Researcher: How does a nanobody grip a mostly helical surface where a tryptophan and several aliphatic side chains lie among charged and polar groups? The target is the cytotoxic translational repressor of a toxin-antitoxin stability system from Streptomyces jumonjinensis.

Target sequence: MTWRVIIPTDFQQRIWDLPPGPRSALHDFVAERLRIDPHAATSPYGQDPGGPVQVRTAAVGPLITAWIVSAKSGDITLVELVHAG

Starting nanobody: QVQLQESGGGLVQPGGSLRLSCAASGRTFSDDWMSWFRQAPGKEREFVATADWDEVFLFYADSVQGRFTVSRDNAKNTVYLQMNSLKPEDTAVYYCAIFTIDSSGRKSFYWGQGTQVTVSS

The two are predicted to dock like this:
């Protein structure tokens, strides 16, 4: 299964405006971990028992991220991005 | 100063395909983002697609998602827009743009000259 990372356009400016460190960390996380093995790269959200479409989370440096990971479509969609800085 | 030159526009029938190119010259930065915008007659310029340096961050307007693909050839300092399943509403002048940020955090933005795409029977 080839994974595709989808970042909705609403996040474009928010990512561009991140400081260089966090922006680079997110880039490397997506490039090197998330699109390679999203289940290894993330944790389940809450007590969800799983399934073909899951909400998953990851801490990426100072960023808290949430993703919809669909094994049905092979898509990984960013749905939450919070910067504690 | 960065200069951008688009090419590849033309007339195509609905359902057809075109590939646009945008060559960048002058000083460029390794973490620049390159984008496509378009402007139809009587309308404001609208976002189409963006790719970061390594195509890790890819963004598409809802109206083109699944039909258009942005890609880059960094050896040639060129960004591409592959447009498939073209519709009359895709008719517009397509502009390339580059967003840069230098080591001091200064942001800059540059437009290309535009290339006409016409989708008509």
């Amino acid at each position: 299964m080839t994974w595709r990372v989808i970042i909705p356009t609403d996040f474009q400016q928010r990512i561009w405006d991140l400081p260089p460190g966090p922006r680079s960390a997110l880039h490397d996380f997506v490039a090197e971990r998330l699109r390679i093995d999203p289940h290894a790269a993330t944790s389940p959200y809450g007590q969800d028992p799983g399934g073909p479409v899951q909400v998953r989370t990851a801490a990426v440096g100072p960023l808290i991220t949430a993703w919809i990971v669909s094994a049905k479509s092979g898509d990984i969609t960013l749905v939450e991005l919070v910067h504690a800085g | 100063q960065v200069q951008l030159q688009e090419s590849g526009g033309g007339l195509v029938q609905p359902g057809g395909s075109l590939r646009l190119s945008c060559a960048a010259s002058g000083r460029t930065f390794s973490d620049d983002w390159m984008s496509w915008f378009r402007q139809a007659p009587g309308k404001e310029r609208e976002f189409v697609a963006t790719a970061d340096w390594d195509e890790v961050f890819l963004f598409y307007a809802d109206s083109v998602q699944g039909r258009f693909t942005v890609s880059r050839d960094n050896a040639k300092n060129t960004v591409y827009l592959q447009m498939n399943s073209l519709k009359p509403e895709d008719t517009a002048v397509y502009y390339c743009a580059i967003f840069t940020i230098d080591s001091s955090g200064r942001k800059s933005f540059y437009w290309g000259q535009g290339t006409q795409v016409t989708v008509s029977s």

Modeller: It has to cover the greasy parts while giving nearby polar groups partners or access to water. At the start, numbering sequentially along each chain, CDR2 covers target I7, Q12 and the helix around H27, while binder W33 and CDR3 gather around target W16. All structures and binding outcomes here are computed predictions, not measurements.

Researcher: Evaluate L58Q with F59E, in CDR2. L58 grazes target I7, and F59 rests on target I7 and Q12.

Modeller: This design probably underperforms the start by a wide margin. No reliable pose emerges, but a charge beside hydrophobic target I7 is plausibly costly.

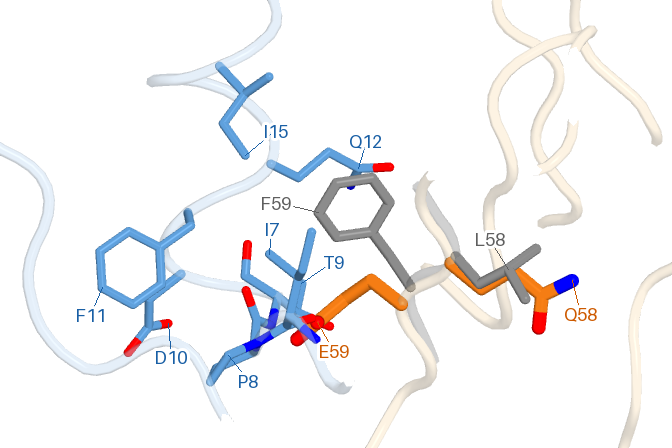
L58Q and F59E overlaid on the earlier pose near target I7 and Q12, with old side chains gray, new ones orange and target residues blue. Here and below, any dashes link polar atoms that lie close in one sampled model; the text follows the consensus of the predictions, so the two can differ.

Researcher: Is the binder worse after F99Y and K107M? Both CDR3 residues touch target W16, and K107 forms a salt bridge with target D17.

Modeller: Yes, it is predicted to bind far worse, with no dependable placement. Methionine cannot keep that bridge and tyrosine adds a hydroxyl to accommodate, so either could be responsible.

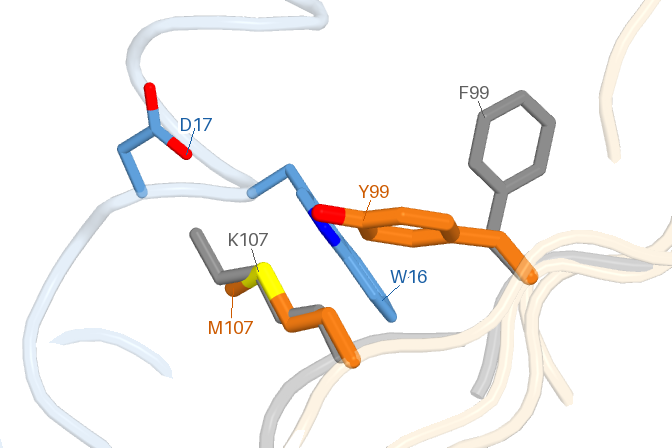
F99Y and K107M overlaid on the earlier pose beside target W16 and D17.

Researcher: True or false: V56Y with I101E changes binding very little. V56 in CDR2 meets target H27, V30 and A31, while I101 in CDR3 meets target W16.

Modeller: False; predicted binding deteriorates sharply, and the pose is uncertain. Tyrosine may be too large for valine's place against the helix, though the pair leaves the blame open.

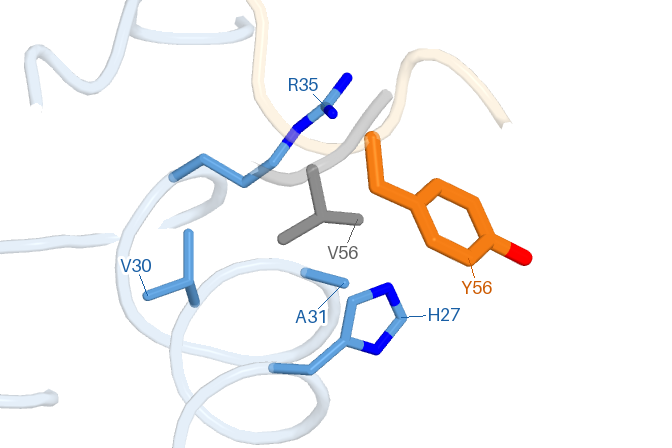
V56Y beside target H27, V30 and A31.

Researcher: Is the L58I, I101F design a stronger binder? L58 skims target I7, and I101 leans on target W16.

Modeller: No, it is modelled as much weaker, without a settled pose. Both mutations stay hydrophobic, which suggests a problem of shape.

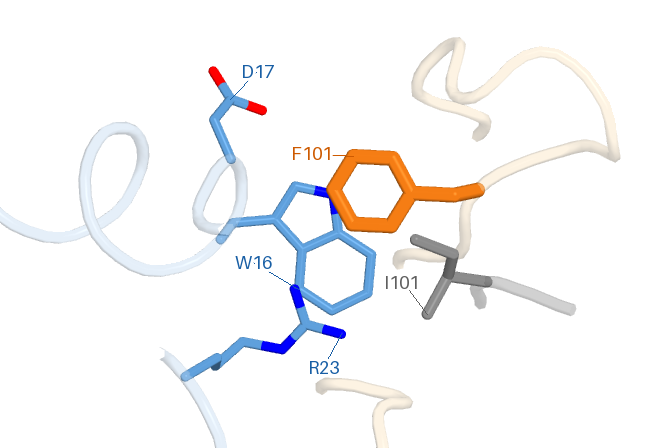
I101F overlaid on the earlier pose near target W16, D17 and R23.

Researcher: Evaluate F57Y with T100Q. F57 in CDR2 sits among target I7, I15, L26 and H27; T100 in CDR3 brushes target W16.

Modeller: It probably underperforms the start. Its contacts are uncertain, but a hydroxyl may be poorly satisfied in that largely nonpolar patch.

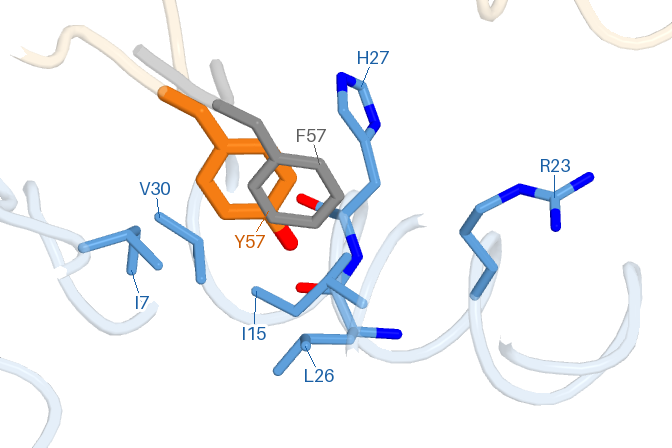
F57Y among target I7, I15, L26 and H27.

Researcher: Is the binder worse after W53H, F57L and K107R? W53 in CDR2 has no steady contact, F57 occupies that same patch, and K107 meets target W16 and D17.

Modeller: Yes, it is expected to bind far worse. With three mutations and no trustworthy pose, the cause is unresolved.

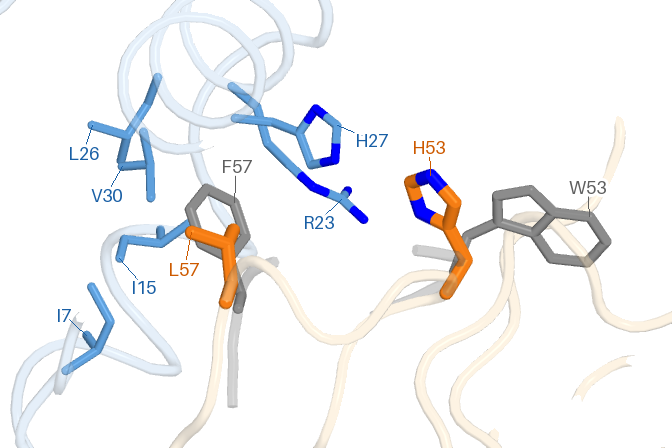
W53H and F57L, with target I7, I15, L26 and H27.

Researcher: True or false: D54E, V56G and F57H change binding very little. All three CDR2 residues touch target H27, with V56 and F57 also covering its hydrophobic neighbours.

Modeller: False; computed binding falls steeply and no clear pose remains. Glycine and histidine probably give up too much nonpolar surface. The start is still the current lead.

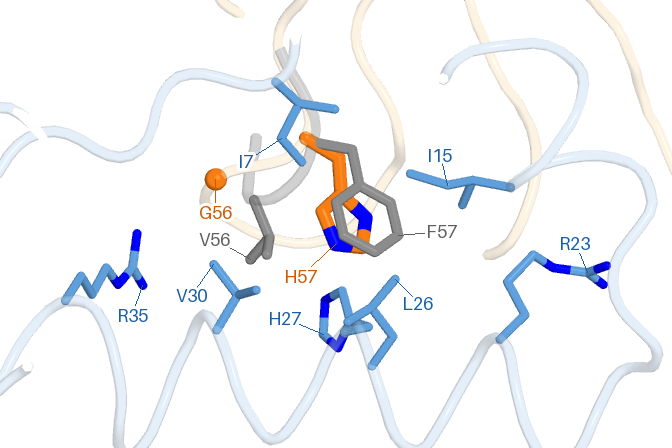
V56G and F57H overlaid on the earlier pose near target I7, H27 and V30.

Researcher: Is the F57L, I101E design stronger? F57 contacts target I7, I15, L26 and H27, and I101 contacts target W16.

Modeller: Yes, far stronger in the prediction, and it becomes the current lead. L57 lies against target I7 and V30. E101 touches target W16 and P20 and forms a salt bridge with target R23. Binder W33 also reaches that arginine, while binder K107 loses its bridge to target D17.

The new charge pair is a likely contributor. Each mutation appears earlier in a losing design, so its companions evidently matter.

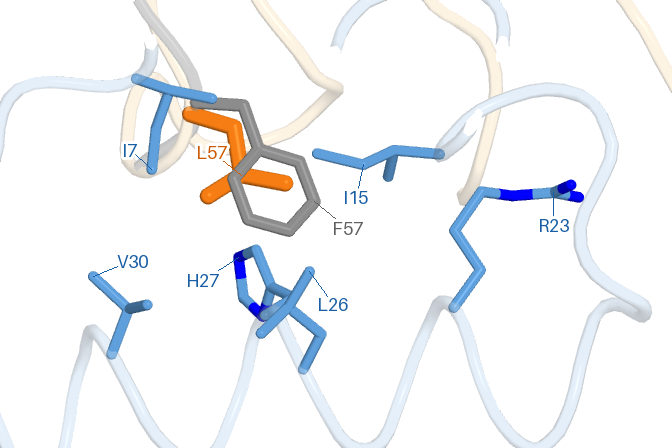
F57L among target I7, I15, H27 and V30.

Researcher: Evaluate adding F59I, F99R and S103R. F59 now touches target I7, Q12 and I15, F99 touches target W16, and S103 in CDR3 has no lasting contact.

Modeller: It probably outperforms the current lead, and all three carry forward. I59 meets target I7, T9 and Q12. R99 stays against target W16 and hydrogen-bonds to target Q12, while R103 finds no steady partner. Arginine may suit position 99 because it can both lie along a ring and donate hydrogen bonds, but its share is not isolated.

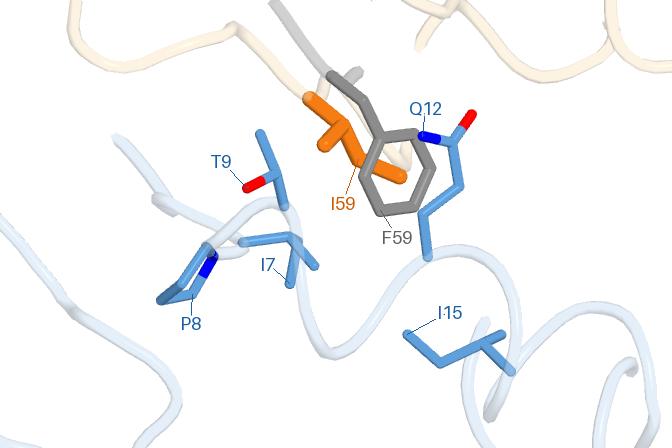
F59I beside target I7, T9 and Q12.

Researcher: Is the binder worse after T50V, D52G and T100A? In CDR2, T50 hydrogen-bonds to target Q12 and D52 grazes target H27; T100 just reaches target W16.

Modeller: Yes, predicted binding is far worse, with no reliable pose. Valine lacks threonine's hydroxyl, and glycine may loosen the loop.

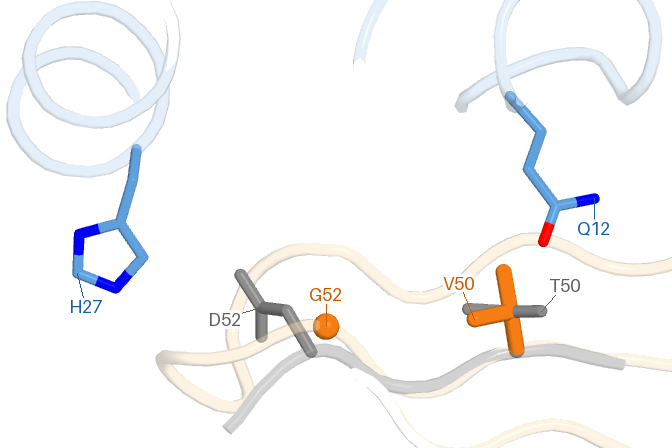
T50V and D52G overlaid on the earlier pose near target Q12 and H27.

Researcher: True or false: L57P with R99P changes binding very little. L57 touches target V30, and R99 engages target Q12 and W16.

Modeller: False; modelled binding deteriorates greatly, leaving the placement unclear. Proline restricts the backbone and removes its amide hydrogen, which could distort either loop.

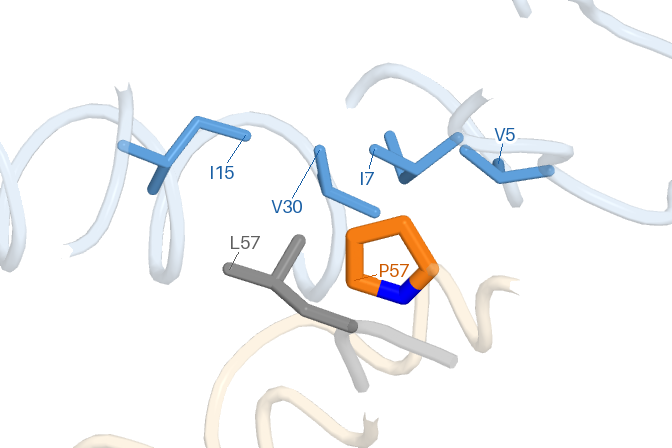
L57P overlaid on the earlier pose near target I7, I15 and V30.

Researcher: Is the R99D, E101D design stronger? R99 meets target Q12 and W16; E101 touches target W16 and P20 and pairs with target R23.

Modeller: No, it is predicted to be much weaker and has no convincing pose. Aspartate at 99 reverses the charge and cannot donate arginine's hydrogen bond, and shortening both side chains may uncover target W16.

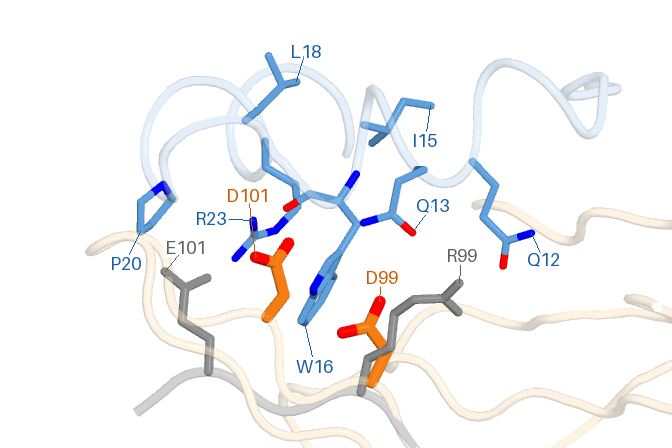
R99D and E101D overlaid on the earlier pose near target Q12, W16 and R23.

Researcher: Evaluate S35D with W53H. Binder S35, in CDR1, lightly touches target Q12, and W53 has no consistent partner on the target.

Modeller: It probably outperforms the current lead, and it takes over that role. Neither D35 nor H53 makes a steady target contact, so the contacts do not explain the gain.

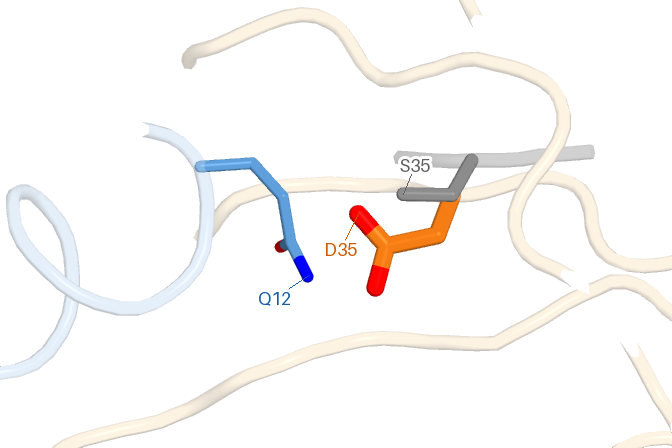
S35D with target Q12.

Researcher: Is the binder worse after R99L and K107W? Both residues lie against target W16. R99 hydrogen-bonds to target Q12, and K107 now does so to the backbone of target W16, D17 and L18, close to the like charge of target R23.

Modeller: Yes, it is computed to bind far worse, and its pose is unresolved. Losing those hydrogen bonds probably outweighs any relief of repulsion.

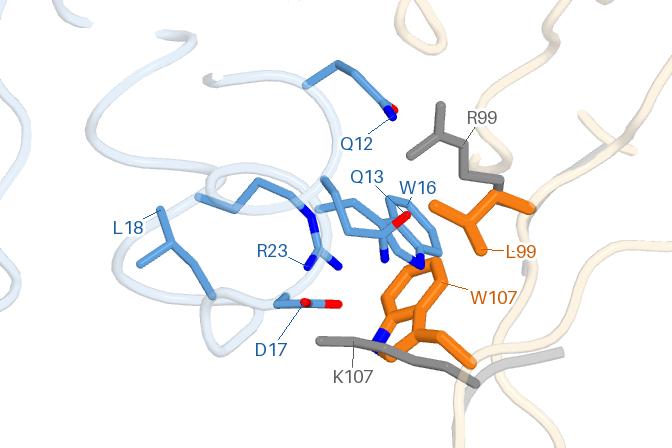
R99L and K107W overlaid on the earlier pose near target Q12, W16, D17 and L18.

Researcher: True or false: T100V with E101L changes binding very little. T100 brushes target W16, while E101 rests on target P20 and pairs with target R23.

Modeller: False; predicted binding deteriorates. V100 still brushes the tryptophan and L101 still meets the proline, but the salt bridge is gone, making it the likeliest cause.

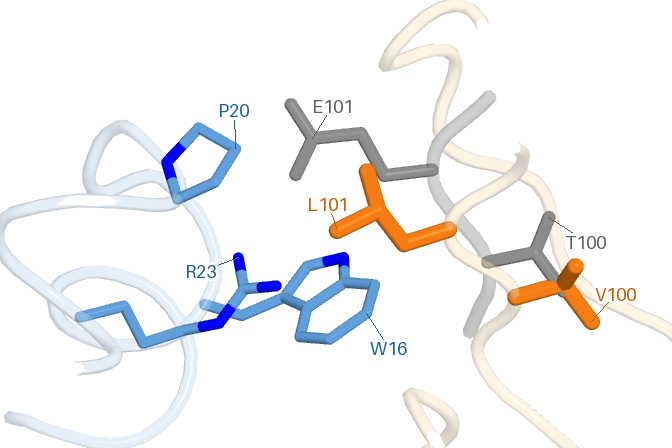
T100V and E101L near target W16, P20 and R23.

Researcher: Is the I59F, E101I, S108T design stronger? I59 contacts target I7 and Q12, E101 contacts target P20 and R23, and S108 in CDR3 has no regular contact.

Modeller: No, it is expected to be far weaker. F59 additionally reaches target I15, I101 touches only target W16, and T108 stays unengaged. Binder L57 also loses target H27. The missing salt bridge probably contributes, and the larger ring may shift CDR2.

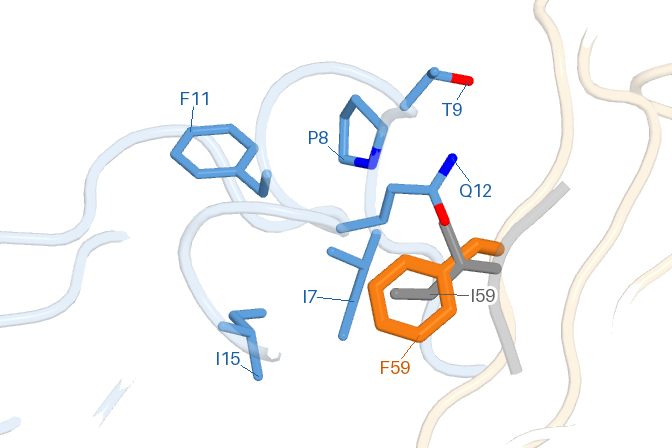
I59F beside target I7, Q12 and I15.

Researcher: Evaluate V56S with I59F. V56 covers target H27, V30 and A31, and I59 sits on target I7 and Q12.

Modeller: It probably falls far below the current lead. S56 keeps only target H27, while F59 adds target I15. Elsewhere, binder T50 and the Y60 backbone gain hydrogen bonds to target Q12 and T9 respectively, and binder R99 settles against target Q12. Binder L57 loses target H27, and K107 its bond to target L18. The gains apparently cannot offset these losses, particularly the uncovered hydrophobic side chains on the helix.

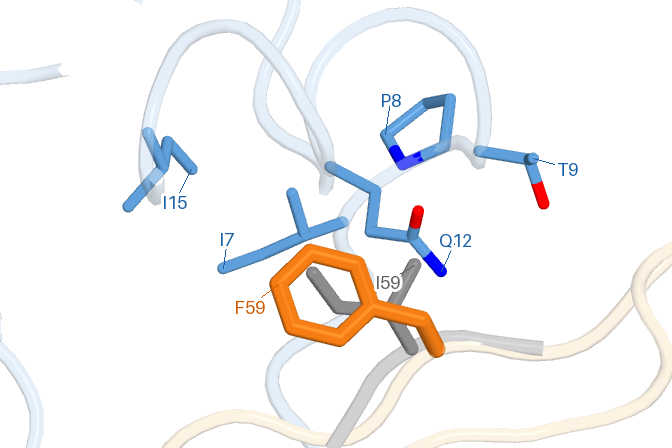
I59F near target I7, T9, Q12 and I15.

Researcher: Is the binder worse after R99K and E101D? R99 engages target Q12 and W16, and E101 engages target P20 and R23.

Modeller: Yes, it is predicted to bind worse. Both new residues touch target W16, and D101 keeps the salt bridge. However, K99 makes no bond to target Q12, and binder K107 loses its hydrogen bonds to the target backbone. The charges are unchanged, so reach and geometry seem to matter too.

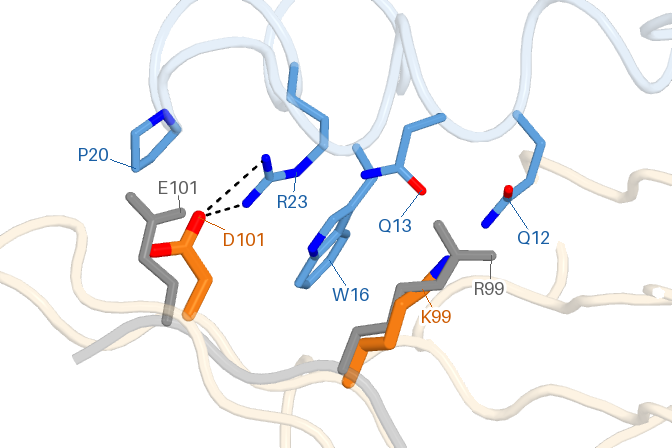
R99K and E101D near target Q12, W16, P20 and R23.

Researcher: Which design comes out best overall?

Modeller: The one carrying S35D, W53H, F57L, F59I, F99R, I101E and S103R. It is predicted to bind far better than the start, with a confidently modelled interface.

Its sequence: QVQLQESGGGLVQPGGSLRLSCAASGRTFSDDWMDWFRQAPGKEREFVATADHDEVLLIYADSVQGRFTVSRDNAKNTVYLQMNSLKPEDTAVYYCAIRTEDRSGRKSFYWGQGTQVTVSS

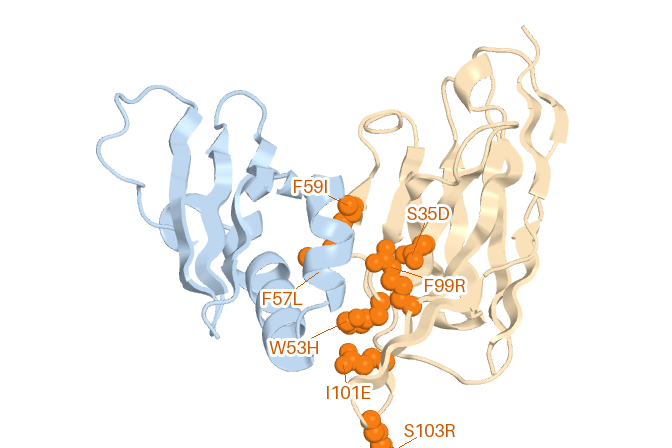
The whole final complex, with the target pale blue, the binder pale orange and side chains that differ from the start as orange spheres.

Researcher: What does this target want from a binder?

Modeller: The predictions favor compact hydrophobic side chains in CDR2: V56 against target H27, V30 and A31, with L57 and I59 around target I7. Retained binder residues support them, with W33 on target I15, W16 and R23, framework F47 on target T9 and Q12, and D54 hydrogen-bonded to target H27.

In CDR3 they favor long, charged side chains around target W16: R99 bonding to target Q12, E101 pairing with target R23, and K107 reaching the target backbone. Binder D35, H53 and R103 accompany gains without steady contacts, so their roles remain unclear.

The predictions disfavor designs with a tiny or bulky residue at binder position 56, a return to phenylalanine at 59, prolines in the contact loops, or shorter or hydrophobic replacements for those CDR3 charges. Every design changes several residues together, so these preferences are best applied as combinations.